Biochemist: This site on the Hpt domain-containing protein from Maridesulfovibrio sp. mixes hydrophobic helical surface with serines and many glutamates. How does a binder cover the greasy parts while accommodating the polar groups?

The target sequence is: MPVFSRIKVTVEPEIYELVPVFMESLSSELAIMANCAEDRDYELMREMLHSSKGAALTFGFTVYAAELEVLHQHTLDRAEDEIRIVLIKLRKLLDNCVFIPAS

The starting 94-residue minibinder is: MRSYIEVLKEFKDEIEELVEQLADGASPSVLDMLRELVEDESLDPENFKRLFRIVFRLRKIYIKYIMGEISREEKEDKENAILEELREIIRENR

Modelled complex:
């Protein structure tokens, strides 16, 4: 699937105003996961990805949650190159998404 | 066209899960009060959104603490301020 300039994520209008704080949380947690990859701290990595996945599912960011599950599997396998690749994909998803309230 | 209350009831399981994810990072007093409020079916929609904001603030506090950006004392001070905000929500919801 080609990379679009924006990935559209539909969110319930009642929690749409919370998207900025939600996105800040994902960004902070992704930064921690990147450090965990460098330090091989897989226990903290798994804690952060679980936290991010819960929030992503709440806000309907299912493509991000799916990549977090891929990250989880690579962390279990200690697949360092694959971990780095998925972390790059996660950053691209955060940088290229736009949240749209459901009608 | 669903009411705020109907939509927020659907998010009850999600917010409960987010609160439980704080168990390793947040003080027991804060967690206990969050659990009580999430179970309160009479909570109005604006206060329910305040709970989401508080959950994300607690996640940020925990991250800063494990990164060494704030001390244990600073973390506890920030959590005590949140505890007071939670008490305000309980008072408003009566």
């Amino acid at each position: 699937m080609p990379v679009f300039s924006r990935i559209k994520v539909t969110v319930e209008p009642e929690i749409y105003e919370l998207v900025p704080v939600f996105m800040e949380s994902l960004s902070s947690e992704l930064a921690i996961m990147a450090n965990c990859a460098e330090d091989r701290d897989y226990e903290l990595m798994r804690e952060m990805l679980h936290s991010s996945k819960g929030a992503a599912l709440t806000f309907g960011f299912t493509v991000y949650a799916a990549e977090l599950e891929v990250l989880h599997q690579h962390t279990l396998d200690r697949a360092e190159d694959e971990i780095r690749i998925v972390l790059i994909k996660l950053r691209k998803l955060l940088d290229n998404c736009v949240f749209i309230p459901a009608s | 066209m669903r009411s705020y209350i109907e939509v927020l009831k659907e998010f009850k399981d999600e917010i409960e899960e987010l609160v439980e994810q704080l168990a390793d990072g947040a003080s027991p007093s804060v967690l206990d009060m969050l659990r009580e409020l999430v179970e309160d079916e009479s909570l109005d929609p604006e206060n329910f959104k305040r709970l989401f904001r508080i959950v994300f603030r607690l996640r940020k506090i925990y991250i800063k603490y494990i990164m060494g950006e704030i001390s244990r004392e600073e973390k506890e001070d920030k959590e005590n301020a949140i505890l007071e905000e939670l008490r305000e929500i309980i008072r408003e919801n009566r």

Structural biologist: It lays its first and third helices against the site. Every structure and outcome here is predicted, with no measurements involved. Each mutant is compared with the reference, meaning the best design so far.

Biochemist: Does Lys60Gln compromise binding relative to the starting design?

Structural biologist: Yes, predicted binding is weaker. In helix 3, the binder's Lys60 forms a salt bridge with target Glu24, whereas glutamine hydrogen-bonds to target Ser28. That neutral bond apparently cannot replace the charge pair.

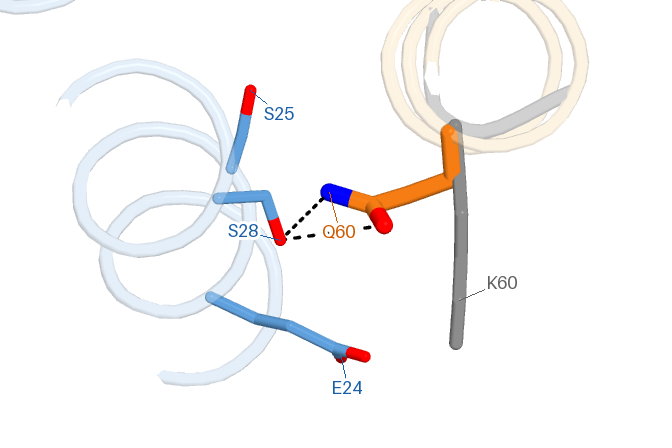
Lys60Gln near target Glu24, Ser25 and Ser28, with the old side chain gray, the new one orange and target residues blue. Only one of the repeated predictions is pictured each time, with dashes for its possible hydrogen bonds; a bond that most other predictions lack is treated as absent in the text.

Biochemist: What do you predict for complex formation with Glu16Arg?

Structural biologist: It should be essentially unaffected. Neither side chain at this helix 1 position keeps hold of the target, so the added positive charge has no steady partner there.

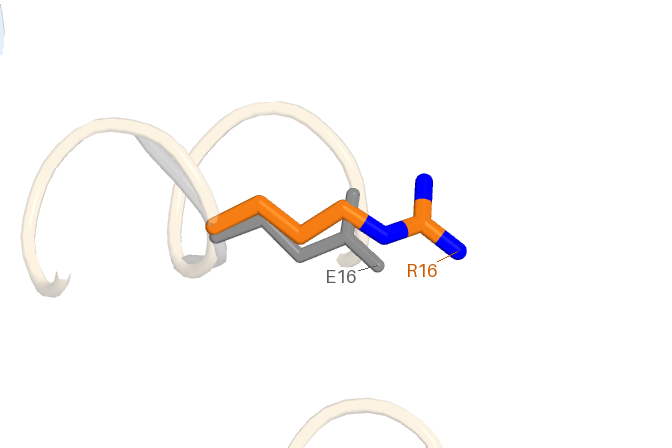
Glu16Arg, with no target residue close enough to draw.

Biochemist: Does Val7Tyr + Lys49Tyr undermine what the reference does well?

Structural biologist: Yes, severely, in the prediction. The binder's Val7 rests against target Glu14, and its Lys49 forms a salt bridge with target Glu17. The mutant cannot be placed reliably on the target. Added bulk or lost charge could be responsible.

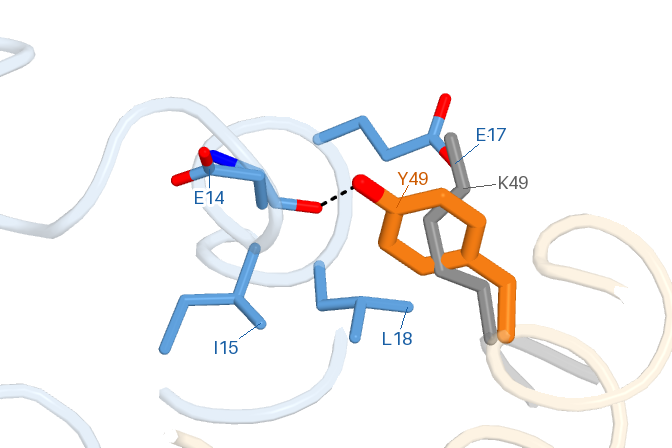
Lys49Tyr with target Glu14, Ile15, Glu17 and Leu18.

Biochemist: If the reference acquires Gln21Ser + Arg59Lys, which way does binding move?

Structural biologist: Upward, by prediction, so this becomes the reference. In helix 1, Gln21 hydrogen-bonds to the backbone of target His50, while serine sits against target Ser51. In helix 3, lysine keeps arginine's salt bridge to target Glu29 and hydrogen bonds to target Ser51, but drops the bond to target Ser25. The binder's Glu14 also gains contacts with target Leu57 and Thr58. Smaller side chains may let the helices settle better, though neither replacement can take sole credit.

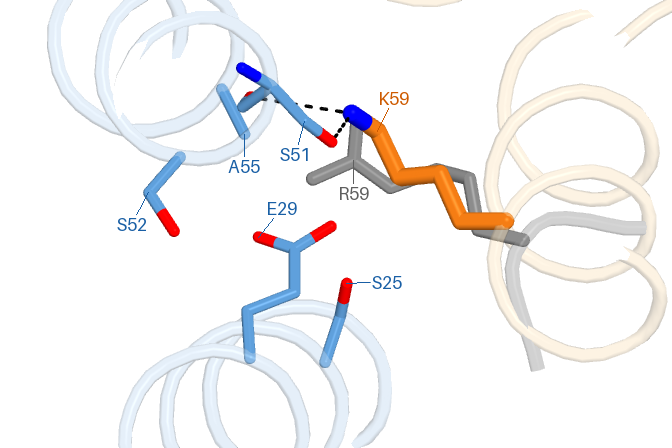
Arg59Lys with target Ser25, Glu29, Ser51, Ser52 and Ala55.

Biochemist: Does Ser42Glu + Ile63Val compromise binding?

Structural biologist: No, it is predicted to match the reference, which stays. Binder position 42 is in a loop without lasting target contact. In helix 3, valine loses isoleucine's contact with target Ser28 but still meets target Ile32, which may be enough.

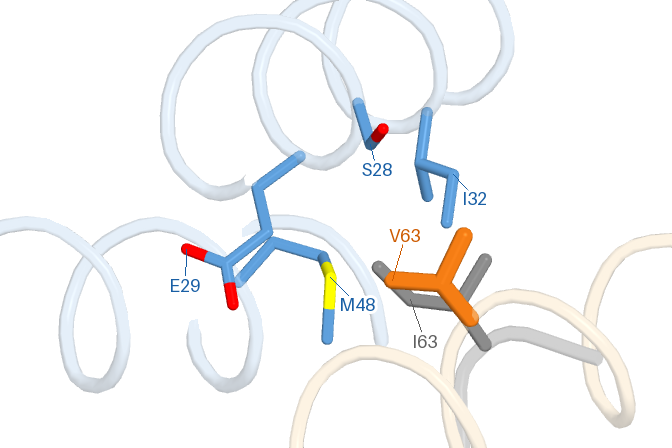
Ile63Val with target Ser28, Glu29, Ile32 and Met48.

Biochemist: How should Glu10Leu affect complex formation?

Structural biologist: Hardly at all in the prediction, so it is not adopted. Leucine removes a negative charge in helix 1 near target Glu12, but establishes no steady contact of its own.

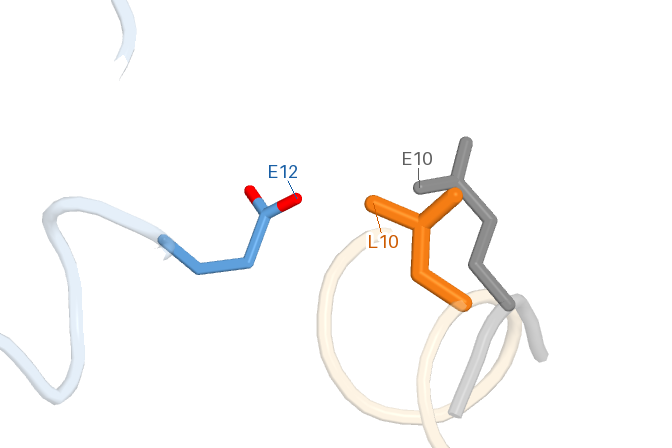
Glu10Leu beside target Glu12.

Biochemist: Does Ile66Val undermine the reference?

Structural biologist: No, it is expected to keep pace. The shorter side chain in helix 3 still reaches target Leu44, so the extra carbon seems dispensable.

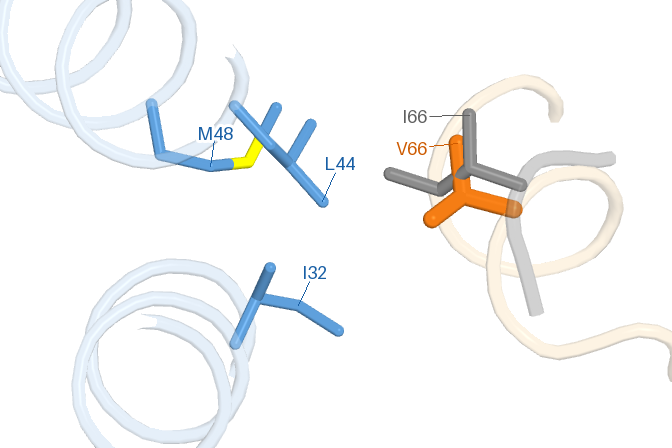
Ile66Val with target Ile32, Leu44 and Met48.

Biochemist: Suppose the reference acquires Lys60Ser + Ile63Leu. Where does binding go?

Structural biologist: Downward, according to the prediction. Serine gives up the salt bridge to target Glu24, and leucine trades target Ile32 for Glu29 and Met48. Either could hurt, although the result for Lys60Gln makes the lost bridge a plausible cause.

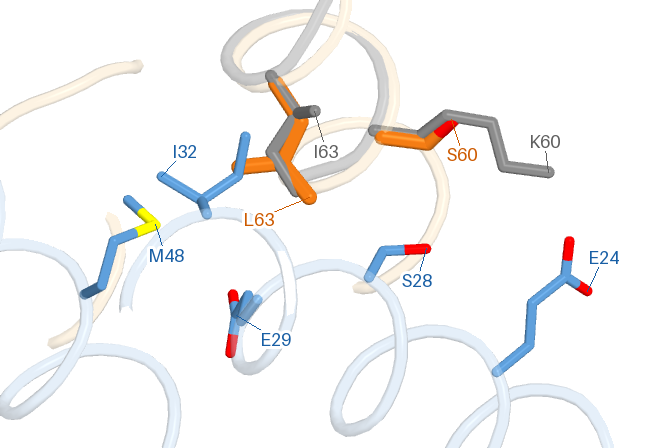
Lys60Ser + Ile63Leu with target Glu24, Ser28, Glu29, Ile32 and Met48.

Biochemist: Is binding compromised by Glu14Ala + Lys49Ala?

Structural biologist: Yes, computed binding falls. At binder position 14, alanine touches target Thr58 but loses the backbone hydrogen bond to it and the contact with target Leu57. At binder position 49, alanine only grazes target Glu17 and Leu18. Losing lysine's salt bridge may matter, but the two effects are not separated.

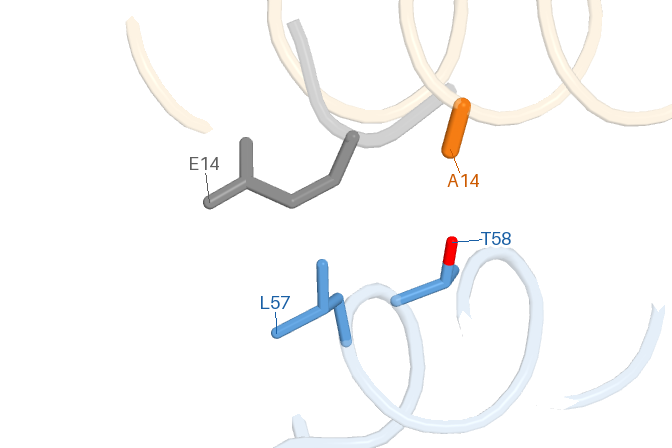
Glu14Ala with target Leu57 and Thr58.

Biochemist: What is your prediction for Leu22Ile?

Structural biologist: Complex formation should stay about the same. This exchanges similar hydrophobic residues in helix 1, and neither consistently touches the target.

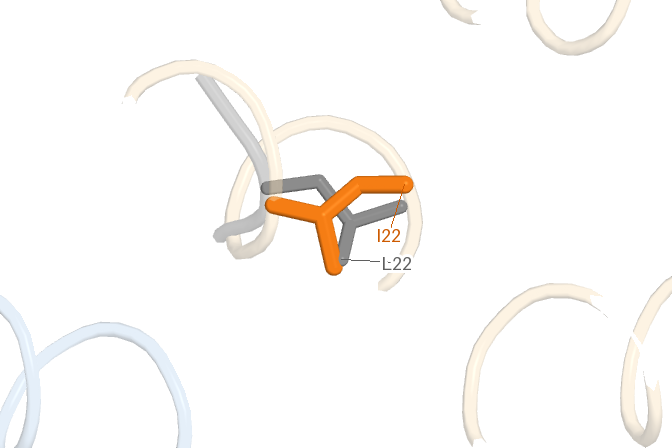
Leu22Ile, with no target residue near enough to show.

Biochemist: Does Asp32Ala undercut the reference?

Structural biologist: No, modelled binding holds level. The position lies in helix 2, where neither aspartate nor alanine engages the target.

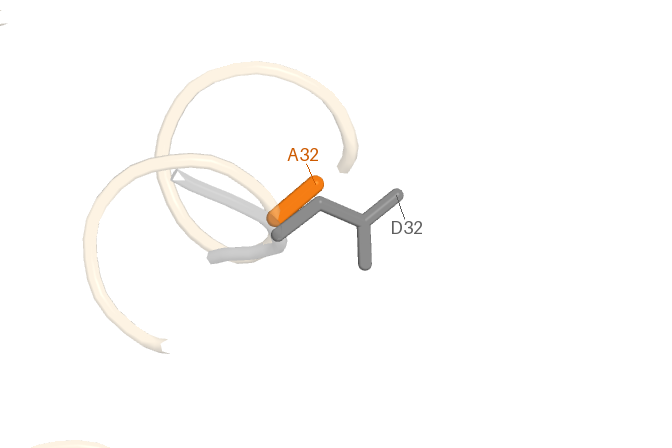
Asp32Ala, with no target residue within drawing range.

Biochemist: If the reference takes on Val7His, which direction does binding move?

Structural biologist: Probably nowhere; the prediction is flat. Valine's packing against target Glu14 gives way to packing and a hydrogen bond with target Glu12, in the same loop. It looks like an even trade.

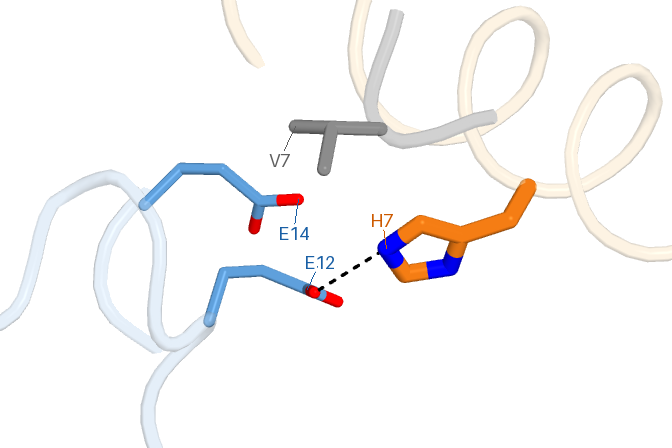
Val7His with target Glu12 and Glu14, the old binder laid onto the new pose.

Biochemist: Does Phe11Leu + Arg53Ile compromise binding?

Structural biologist: No, it is predicted to match the reference. Leucine in helix 1 keeps phenylalanine's contact with target Glu12. Isoleucine in helix 3 loses the salt bridge to target Glu17 but still lies against target Leu18. That packing may suffice, or a new bridge between binder Asp24 and target Arg46 may compensate.

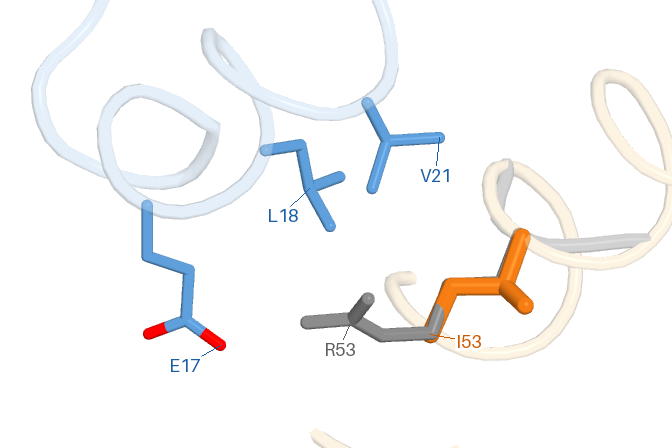
Arg53Ile with target Glu17, Leu18 and Val21.

Biochemist: What does Glu14Lys do to complex formation?

Structural biologist: Complex formation is predicted to be favoured, and this mutant becomes the reference. The binder's residue 14 leaves target Leu57 to lie against target Glu12 and Thr58, adding a hydrogen bond to that threonine's backbone. A positive side chain plausibly suits the acidic loop better, although it shows no salt bridge here. The binder's Glu20 also gains a backbone hydrogen bond with target His50.

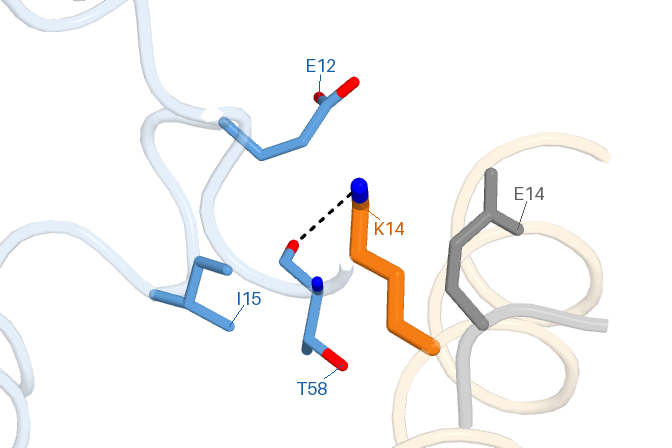
Glu14Lys with target Glu12, Ile15 and Thr58, the old binder laid onto the new pose.

Biochemist: Does Leu18Tyr + Lys59Leu undermine this reference?

Structural biologist: Yes, predicted binding is far worse, and no trustworthy arrangement of the complex emerges. The binder's Leu18 sits against target Ala55, where tyrosine may not fit. Leucine at binder position 59 cannot reproduce lysine's bonds to target Glu29 and Ser51. Either change might be enough.

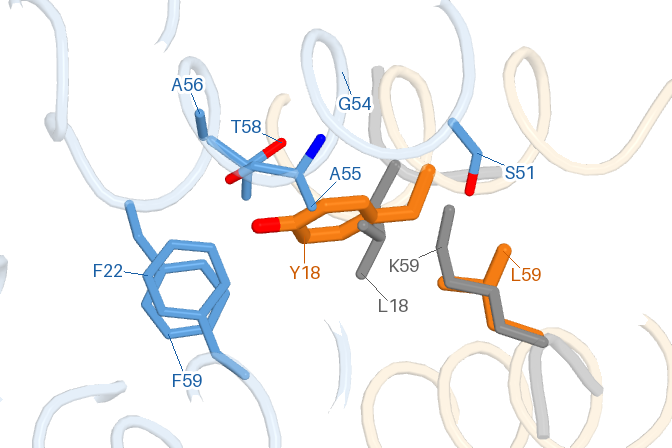
Leu18Tyr + Lys59Leu laid onto the earlier design's pose, near target Phe22, Ser51, Gly54, Ala55 and Thr58.

Biochemist: Which way would binding move with Val7Thr?

Structural biologist: It is expected to stay flat. Threonine resembles valine in shape but only brushes target Glu14, suggesting that this contact contributes little.

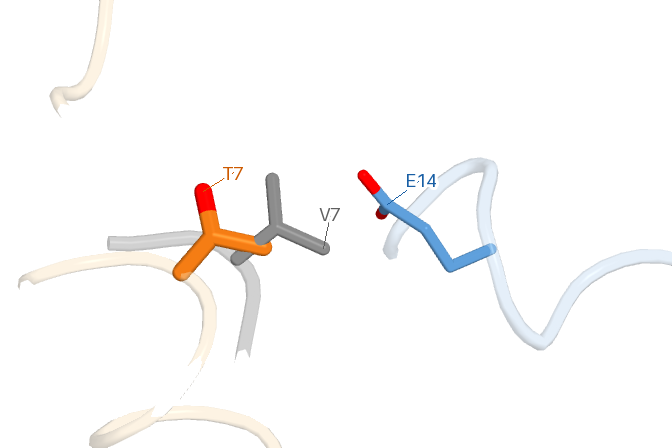
Val7Thr beside target Glu14.

Biochemist: Does Arg53Asn + Phe56Tyr compromise binding?

Structural biologist: Yes, the predicted loss is large. Asparagine loses the bridge to target Glu17 and, unlike the earlier isoleucine, scarcely reaches target Leu18. Tyrosine, also in helix 3, keeps phenylalanine's contacts with target Val21, Phe22, Ser25 and Phe59 and adds Ala55. Burying its hydroxyl in that mostly hydrophobic patch may be costly, but the blame cannot be assigned to one replacement.

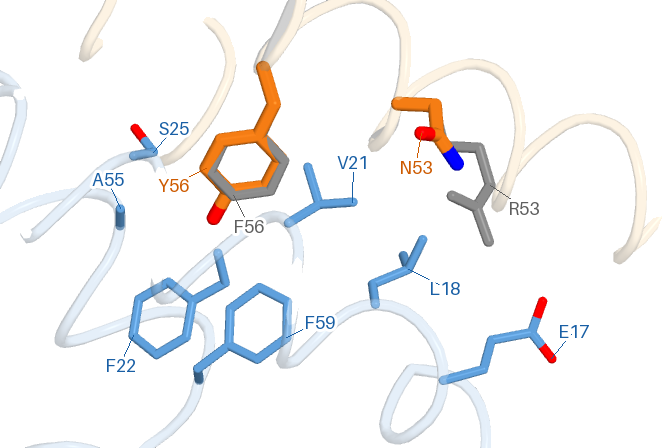
Arg53Asn + Phe56Tyr with target Glu17, Leu18, Val21, Phe22, Ser25, Ala55 and Phe59.

Biochemist: What outcome do you predict for Glu10Leu + Ile63Val?

Structural biologist: Complex formation is predicted to be favoured, making this the reference. Leucine removes a like charge beside target Glu12 and lies against both it and target Glu14. Valine keeps the contacts with target Ser28 and Ile32, while binder Lys14 gains target Ile15. Both replacements appear in earlier neutral mutants, so the benefit may depend on their pairing or on binder Lys14 now being present.

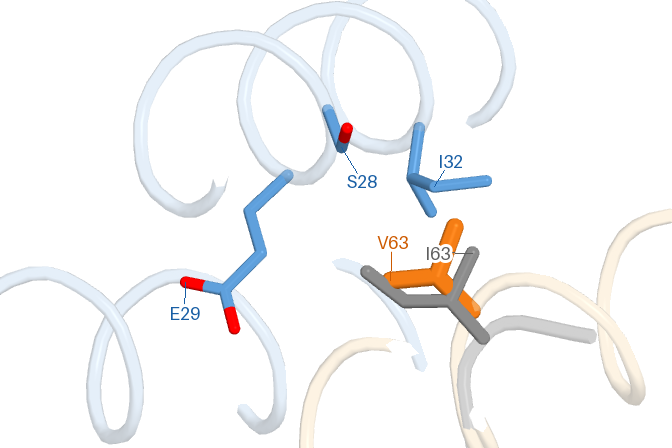
Ile63Val with target Ser28, Glu29 and Ile32.

Biochemist: If the reference acquires Glu17Ile + Phe56Val, where does binding move?

Structural biologist: Downward, in the prediction. Binder residue 17, in helix 1, shifts from target Leu57 to Gly54. Valine still touches target Val21 and Phe22 but falls short of Ser25 and Phe59. An underfilled hydrophobic patch is a likely cause, though the isoleucine may contribute.

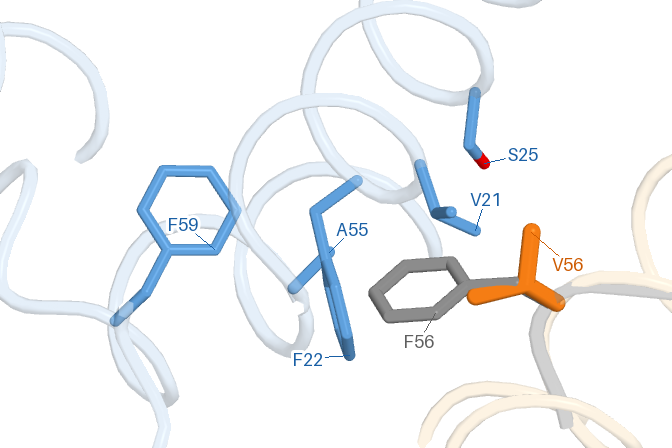
Phe56Val with target Val21, Phe22, Ser25, Ala55 and Phe59.

Biochemist: Which design is best overall?

Structural biologist: The one carrying Glu10Leu + Glu14Lys + Gln21Ser + Arg59Lys + Ile63Val. It is predicted to bind far better than the starting design, with a confidently modelled interface.

Its sequence is: MRSYIEVLKLFKDKIEELVESLADGASPSVLDMLRELVEDESLDPENFKRLFRIVFRLKKIYVKYIMGEISREEKEDKENAILEELREIIRENR

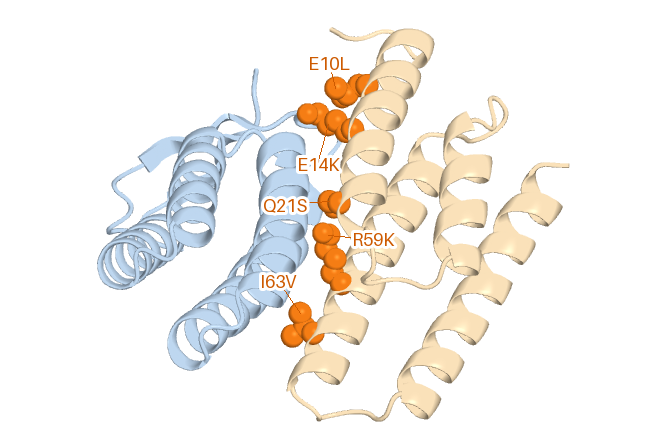
The whole final complex, with the target pale blue, the binder pale orange and side chains that differ from the start as orange spheres.

Biochemist: So what does this target want from a binder?

Structural biologist: The predictions favour a hydrophobic centre flanked by positive charges. In the centre, binder Phe56 covers target Val21, Phe22 and Phe59, and binder Leu18 meets target Ala55. Around them, the binder's Lys49 and Lys60 pair with target Glu17 and Glu24, and its Lys59 hydrogen-bonds to target Ser51. Of these, only Lys60 is tested alone.

Along helix 1, they favour lysine at 14 and, in combination with other replacements, leucine at 10 beside the acidic loop and a small serine at 21. In helix 3, valine is enough at 63 and 66, and position 53 seems to need a side chain that reaches target Leu18.

Changing charge away from the interface brings no predicted gain. The predictions argue against removing the interface lysines and, on the evidence of paired replacements, against shrinking binder Phe56, giving it a hydroxyl, or putting tyrosine at binder positions 7, 18 or 49.